The target is SdiA, a LuxR family transcriptional regulator and quorum-sensing regulator from Rhodobacterales.

Target sequence: MRDPIIAWGFSTIGLARWSEIDLPDPFNILGQARDFGMLYGLCVSCGPMKSRTIASATRGDREFTDDEISQFSDLISRLHEFTEPPRSLTEAQIEALRCIAEGDRHAAAAARLNISESALKARLTAARTALLARTTAEAIQRARDYRLL

Starting binder sequence: MKLNLPPGVDAGESFVVFFVLKKIGKEVNLKSDDEAIEYIRKILIKIGYPPKSAYIIETEDGIPIIVLQFDEENLKKKR

Structure prediction before any mutation:
Amino acid sequence: MRDPIIAWGFSTIGLARWSEIDLPDPFNILGQARDFGMLYGLCVSCGPMKSRTIASATRGDREFTDDEISQFSDLISRLHEFTEPPRSLTEAQIEALRCIAEGDRHAAAAARLNISESALKARLTAARTALLARTTAEAIQRARDYRLL
Amino acid sequence: MKLNLPPGVDAGESFVVFFVLKKIGKEVNLKSDDEAIEYIRKILIKIGYPPKSAYIIETEDGIPIIVLQFDEENLKKKR
């Protein structure tokens, strides 16, 4: 890893100014950034190793204030949350989504799963909630995007 | 990291945010740089931080990074 900020982000969770990073910069990445006017910076790393968000901000005129660091951290944390994969769906929720994705109406899906229509509706509602989806169609699309189906 | 900034971009006057796109490509099936930029732009607008510009660069190690530039005036309005 040539970039010390990225190396820091994979090894650390938290906030740091560029000047606080205690990792080697053998390719002088920060010096090259300085030549482009990137004199002051900060970095954020958050999330588990399997879903890590690493971000850095820079400015050329002055150090970031503590309030600005907090604002940047909030921005990155919120971005991380919107890009965080869902924790999981239960097998029941996956089965319900799959039936609808294959074209079943609610009555046919309930019959195929040998459950009531109200139980099917509850499973679909729970799946929508877990995937942060407003509609079942949106939930199906997100489940496919996350390889849950 | 070698930065090939577009003409007229001055990193000293605006926030420049580097974001490692490998997470996004791994967790969301994005087919192109344009789709990745639009995905991130939509999220940023939704949370109140519309970017002034967005583009993708690649580090010498082959790591794709989205570069975002923000209008400092817009950031002050969100306080």

Every structure and effect described here is computed, not measured, with each design judged at its predicted binding interface.

We begin with N29->Q/I47->Y/L75->T. Binder I47, on the helix, lies against target L75, R78 and F82, while the binder's N29 and L75 only graze the target. The variant underperforms the starting design in silico and has no reliable pose. Tyrosine may be too bulky at 47, though any of the mutations could be responsible.

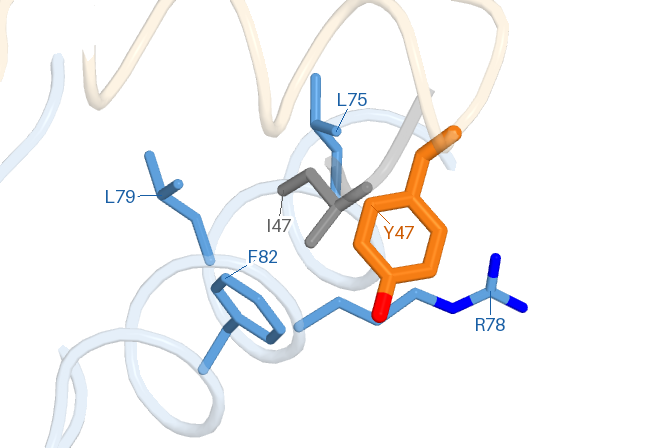
I47->Y near target L75, R78, L79 and F82, with the old side chain gray, the new one orange and target residues blue. In every panel, a dashed line is a polar contact in that particular model; the text goes by what most predictions agree on, which may be fewer bonds.

The starting design remains our template for L5->I/G12->D/L30->V. In the binder's loops, L5 touches target M38, G12 skims G37 and G60, and L30 has no lasting contact. The predicted effect is neutral, so the template stays. Binder I5 reaches target F36 as well as M38, suggesting that this greasy patch accepts either isomer.

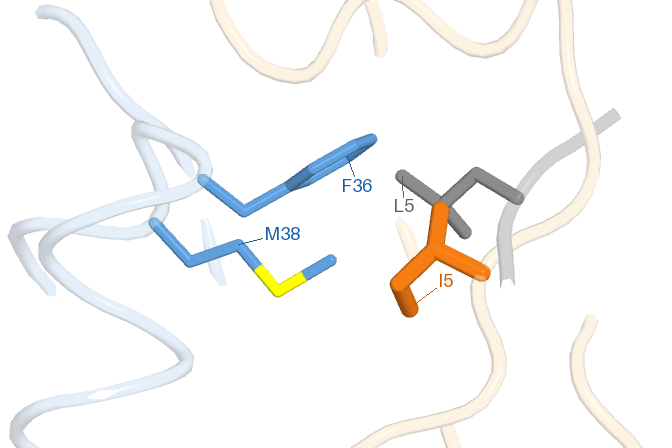
L5->I beside target F36 and M38.

Next, E27->L changes a binder loop residue that rests on target P85. Predicted binding is stronger, and this becomes the template. Leucine keeps P85, adds target Y146 and hydrogen-bonds through its backbone to R142. In this setting, a nonpolar side chain probably fits the two rings better than a carboxylate.

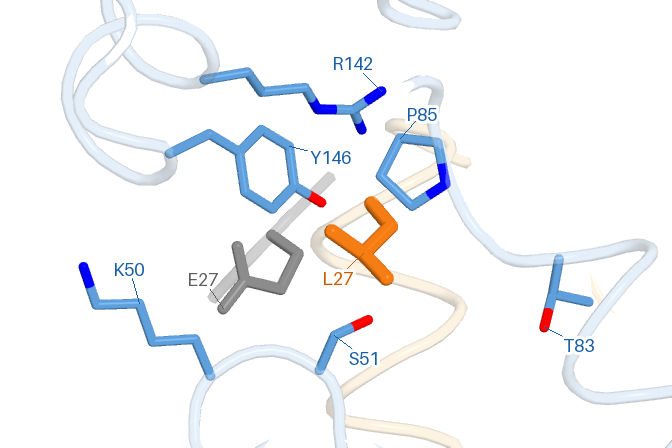
E27->L with target K50, S51, T83, P85, R142 and Y146.

F19->L/L27->S/K46->S replaces that leucine, along with binder F19, which brushes target I54 and A55, and binder K46, which leans on target F82. It scores level with the template and is set aside. Neither serine holds a contact, but binder L19 reaches target L79, so gains and losses may cancel.

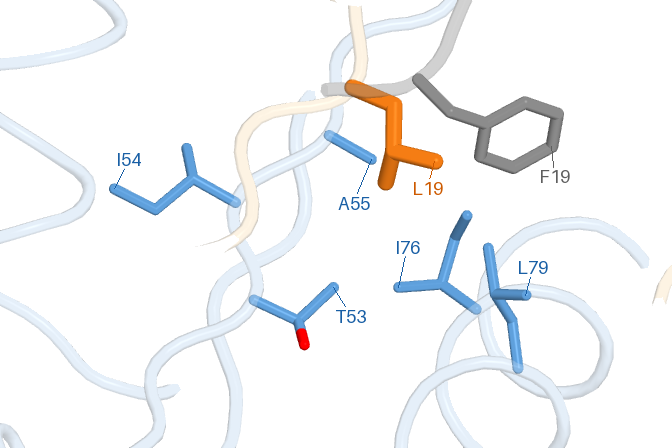
F19->L among target T53, I54, A55, I76 and L79.

Now take G12->D/L27->E/K31->D/I47->L. Binder G12 is near target G60, L27 sits on P85 and Y146, K31 pairs with E138, and I47 covers L75, R78 and F82. The predicted effect is negative, and no dependable pose emerges. Putting an acid where lysine paired with a glutamate could cause repulsion, as could reshaping position 47 disturb the fit.

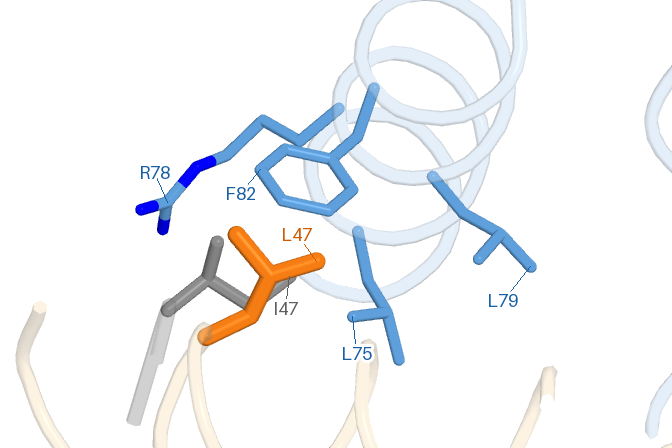
I47->L facing target L75, R78, L79 and F82.

In L3->I/V20->D/T59->L, binder L3 starts on target M38, with V20 lightly touching I54 and T59 lightly touching I6. This variant scores below the template, and its placement is uncertain. One plausible cost is the aspartate, a poor strand former that brings charge toward a hydrophobic surface.

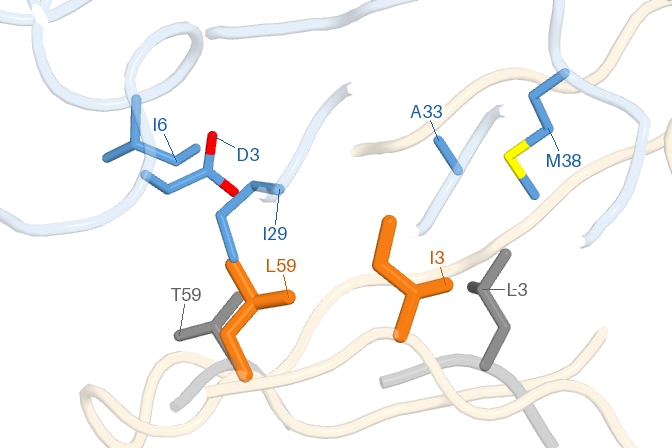
L3->I and T59->L with target D3, I6, I29, A33 and M38.

V16->I/I43->M/I47->Q alters binder V16, which skirts target S56 to T58, and the helix residues I43 and I47, which together cover target L75, R78, L79 and F82. Predicted binding is far weaker, with no trustworthy pose. Replacing both isoleucines with flexible side chains, one polar, may undo the helix's hydrophobic fit.

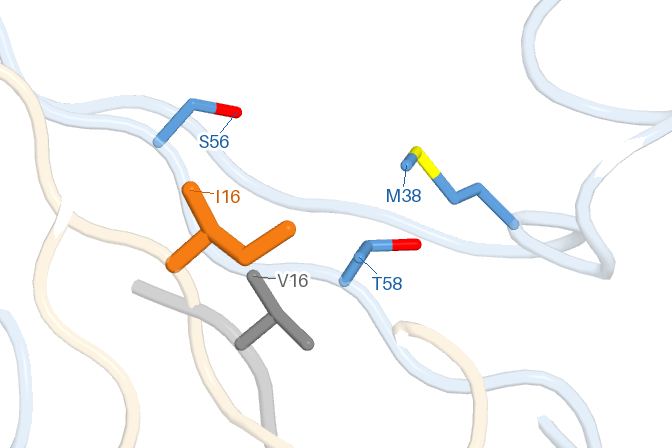
V16->I beside target M38, S56 and T58.

Consider N4->F/F18->Q/F19->I. Binder N4 has no steady partner, F18 pairs its backbone with target S56, and F19 hardly reaches I54 and A55. The variant outperforms the template in silico and replaces it. Binder F4 now lies on target A33 and F36, I19 meets I76, and L44 gains L75, while Q18 keeps the backbone bond. The added hydrophobic packing is a likely explanation, though we cannot divide the credit.

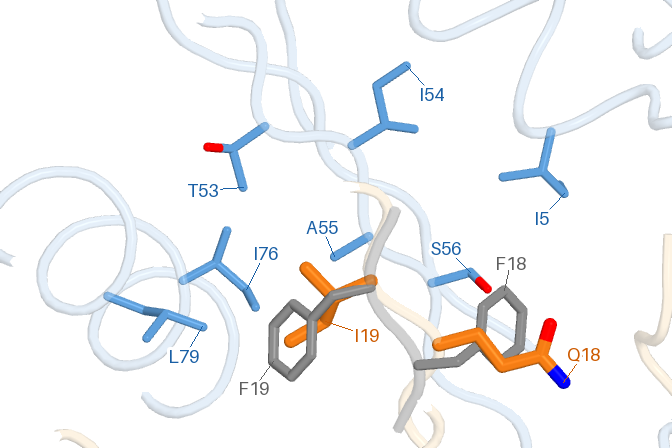
F18->Q and F19->I with target I5, T53 to S56, I76 and L79.

L44->S changes only the binder helix residue that has just settled on target L75. The predicted effect is negative, so leucine stays. Serine scarcely reaches target L75 and L79, and new contacts elsewhere do not compensate. This position appears to need nonpolar bulk.

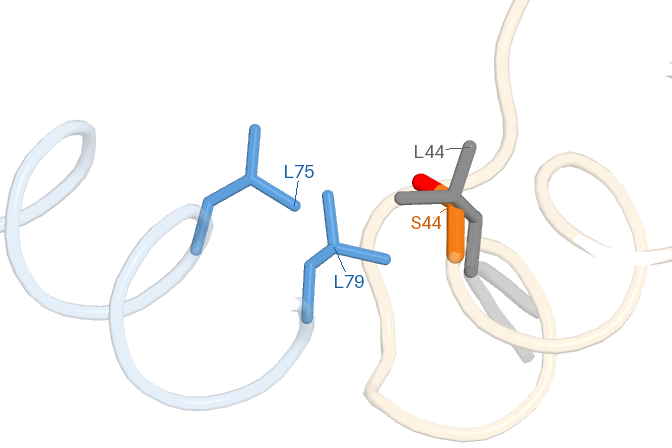
L44->S opposite target L75 and L79.

With L3->Q/Y39->R/I40->A, binder I40 starts against target L79, while L3 grazes M38 and Y39 grazes F82, T83 and L132. The variant underperforms in silico. Glutamine and arginine find no stable partners, and alanine nearly loses target L79, which again suggests a cost to thinning the hydrophobic cover.

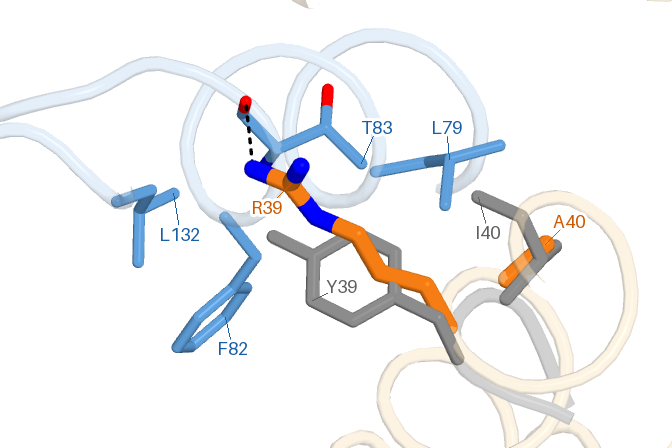
Y39->R and I40->A with target L79, F82, T83 and L132.

We turn to F15->I/K23->N/L27->E. Binder F15 touches target F64, K23 bonds with H80, T83 and E84, and L27 by now only brushes R142. It scores above the template and is carried forward. Binder I15 contacts target R59 and F64, and the neighboring V16 and V17 gain T58 and A57, while N23 and E27 touch only lightly. Better seating of the strand may outweigh the lysine's lost bonds. The leucine's earlier advantage at 27 seems to have depended on its surroundings.

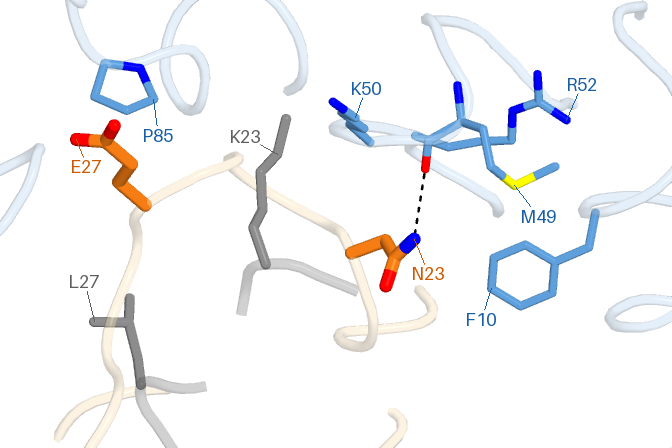
K23->N and L27->E near target F10, M49, K50, R52 and P85, with the old binder laid onto the new pose.

For A11->P/G12->S/L75->F, binder A11 has a backbone bond to target G60, G12 skims G60 and D61, and the binder's L75 is loosely beside target Q71 and L75. Predicted binding is stronger, giving us a new template. Proline keeps the bond and adds target G37, serine changes little, and phenylalanine reaches target E68 and F72. Binder E27 also pairs with target R142. A stiffer loop and a larger aromatic surface could both contribute.

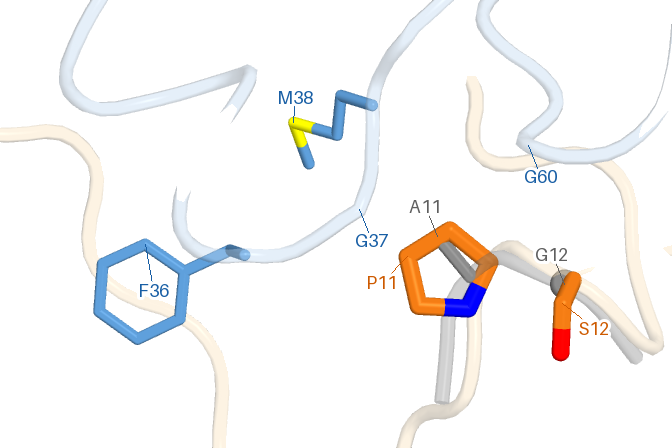
A11->P and G12->S with target F36, G37, M38 and G60.

P11->Q/Q18->D/Y39->H exchanges that proline on target G37 and G60, binder Q18 paired with target S56, and binder Y39 on target T83. The predicted effect is negative. Aspartate retains the backbone bond, but the contacts at 11 and 39 largely vanish, as does the salt bridge from binder E27. The loop may be less well anchored without proline.

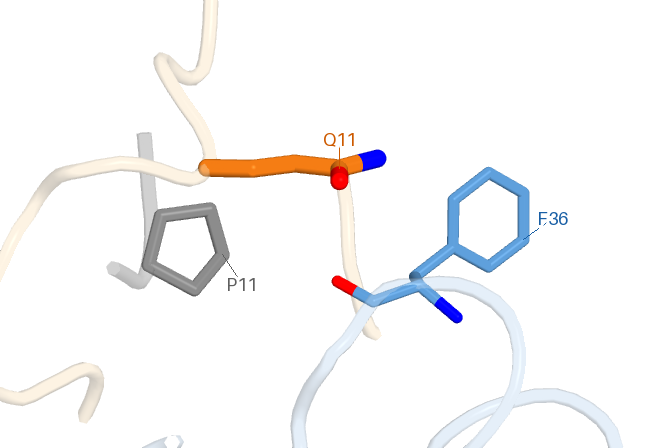
P11->Q near target F36, with the old binder laid onto the new pose.

Then comes L5->I/Q18->M/K46->Q/I47->T. Binder L5 touches target F36 and M38, Q18 pairs with S56, K46 lies on F82, and I47 on R78 and F82. This variant scores below the template. The backbone bond at 18 survives, but binder I5 loses target M38, and positions 46 and 47 both lose target F82. Uncovering that ring is a likely cost.

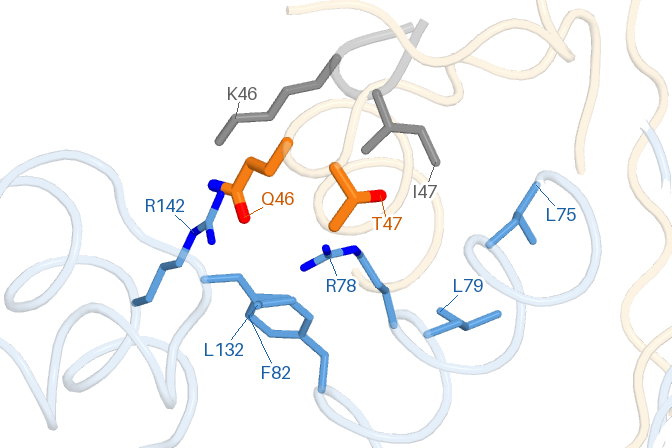
I47->T and K46->Q with target L75, R78, L79, F82, L132 and R142.

In I15->K/Q18->D/N23->D/D61->N, the outgoing binder residues contact target F64, S56, K50 and S51, and R2, in that order. Predicted binding is much weaker, and the pose cannot be assigned with confidence. Every mutation alters a charge, and lysine at 15, beside target F64 and R59, is one reasonable suspect.

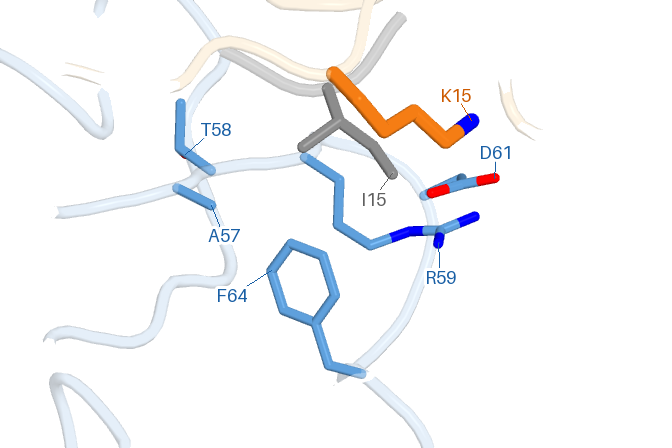
I15->K with target A57, T58, R59, D61 and F64.

E13->K/I24->L/Y55->Q/F70->Y involves binder I24 on target T83 and binder F70 on target L75; the other residues have no regular contact. The variant outperforms in silico and becomes the template. Tyrosine keeps target L75, while K13, L24 and Q55 stay free of the target, so direct contacts do not explain the gain. It may be indirect, since binder L21 now meets target T53 and K22 pairs its backbone with R52.

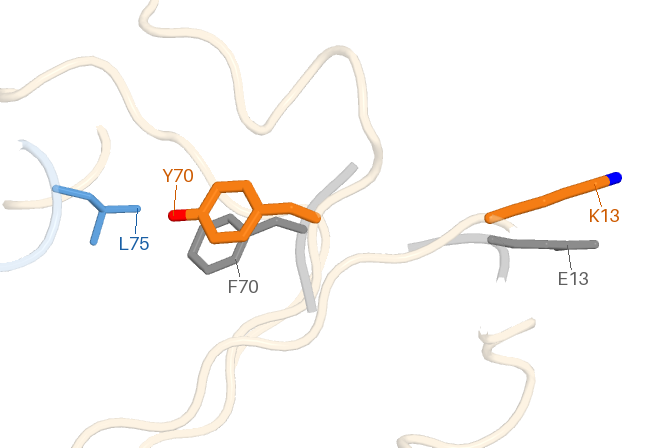
F70->Y and E13->K, with target L75.

P11->N/V20->M/E60->Q changes binder P11 on target G37, M38 and G60, V20 on I6 and I54, and E60, which forms a salt bridge with R2. Predicted binding is essentially unchanged, and the template stands. Asparagine loses the proline's contacts and glutamine hydrogen-bonds to target R2, while methionine adds packing on target F10 and I54, perhaps offsetting the loss.

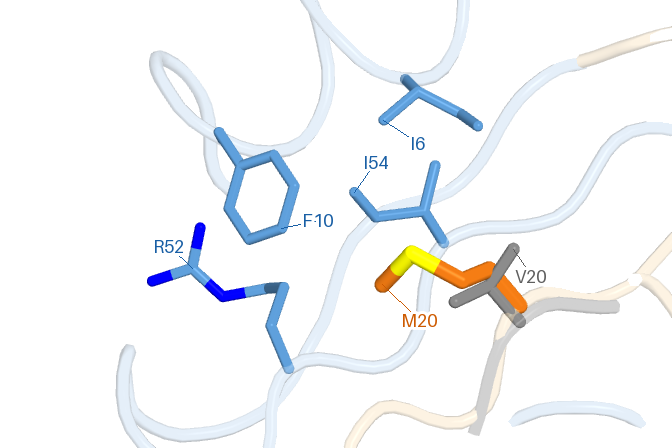
V20->M among target I6, F10, R52 and I54.

The best design overall is therefore the one made by E13->K/I24->L/Y55->Q/F70->Y, which also inherits F4, P11, S12, I15, Q18, I19, N23 and F75. It scores far above the starting design, with a confidently predicted interface.

Final binder sequence: MKLFLPPGVDPSKSIVVQIVLKNLGKEVNLKSDDEAIEYIRKILIKIGYPPKSAQIIETEDGIPIIVLQYDEENFKKKR

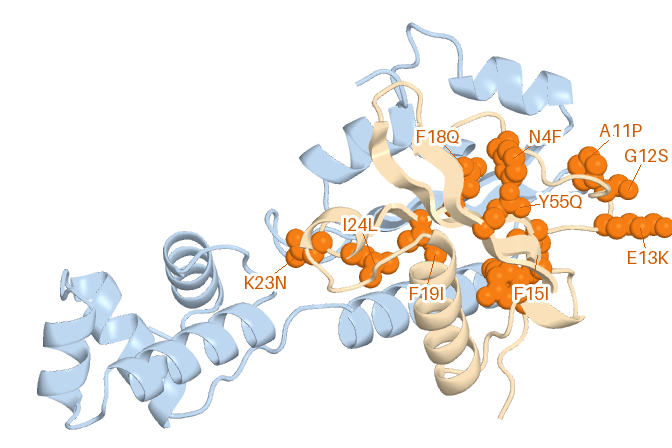
The final complex, with the target pale blue, the binder pale orange and side chains that differ from the start as orange spheres.

So what does this target want? The predictions favor a binder strand that pairs its backbone with target R52, I54, S56 and T58, carrying nonpolar side chains at binder positions 15, 16, 17, 19, 20 and 21, while 18 can be glutamine. Alongside it, they favor a hydrophobic helix face, with I43, L44 and I47 covering target L75, R78, L79 and F82, and K46 also resting on F82. The evidence is cleanest for L44, which was changed alone.

Around this core, the favored design places leucines 3 and 5 and proline 11 over target A33 to M38, and aromatic rings at 70 and 75 against target L75 and F72, respectively. Binder E27, E60 and E72 pair with target R142, R2 and R62, although the preference at 27 depends on context and a variant lacking E60 held level. The predictions argue against small or polar replacements on the helix face and, more tentatively because those mutations came in groups, against replacing I47 at all or putting charges at strand positions 15, 18 and 20.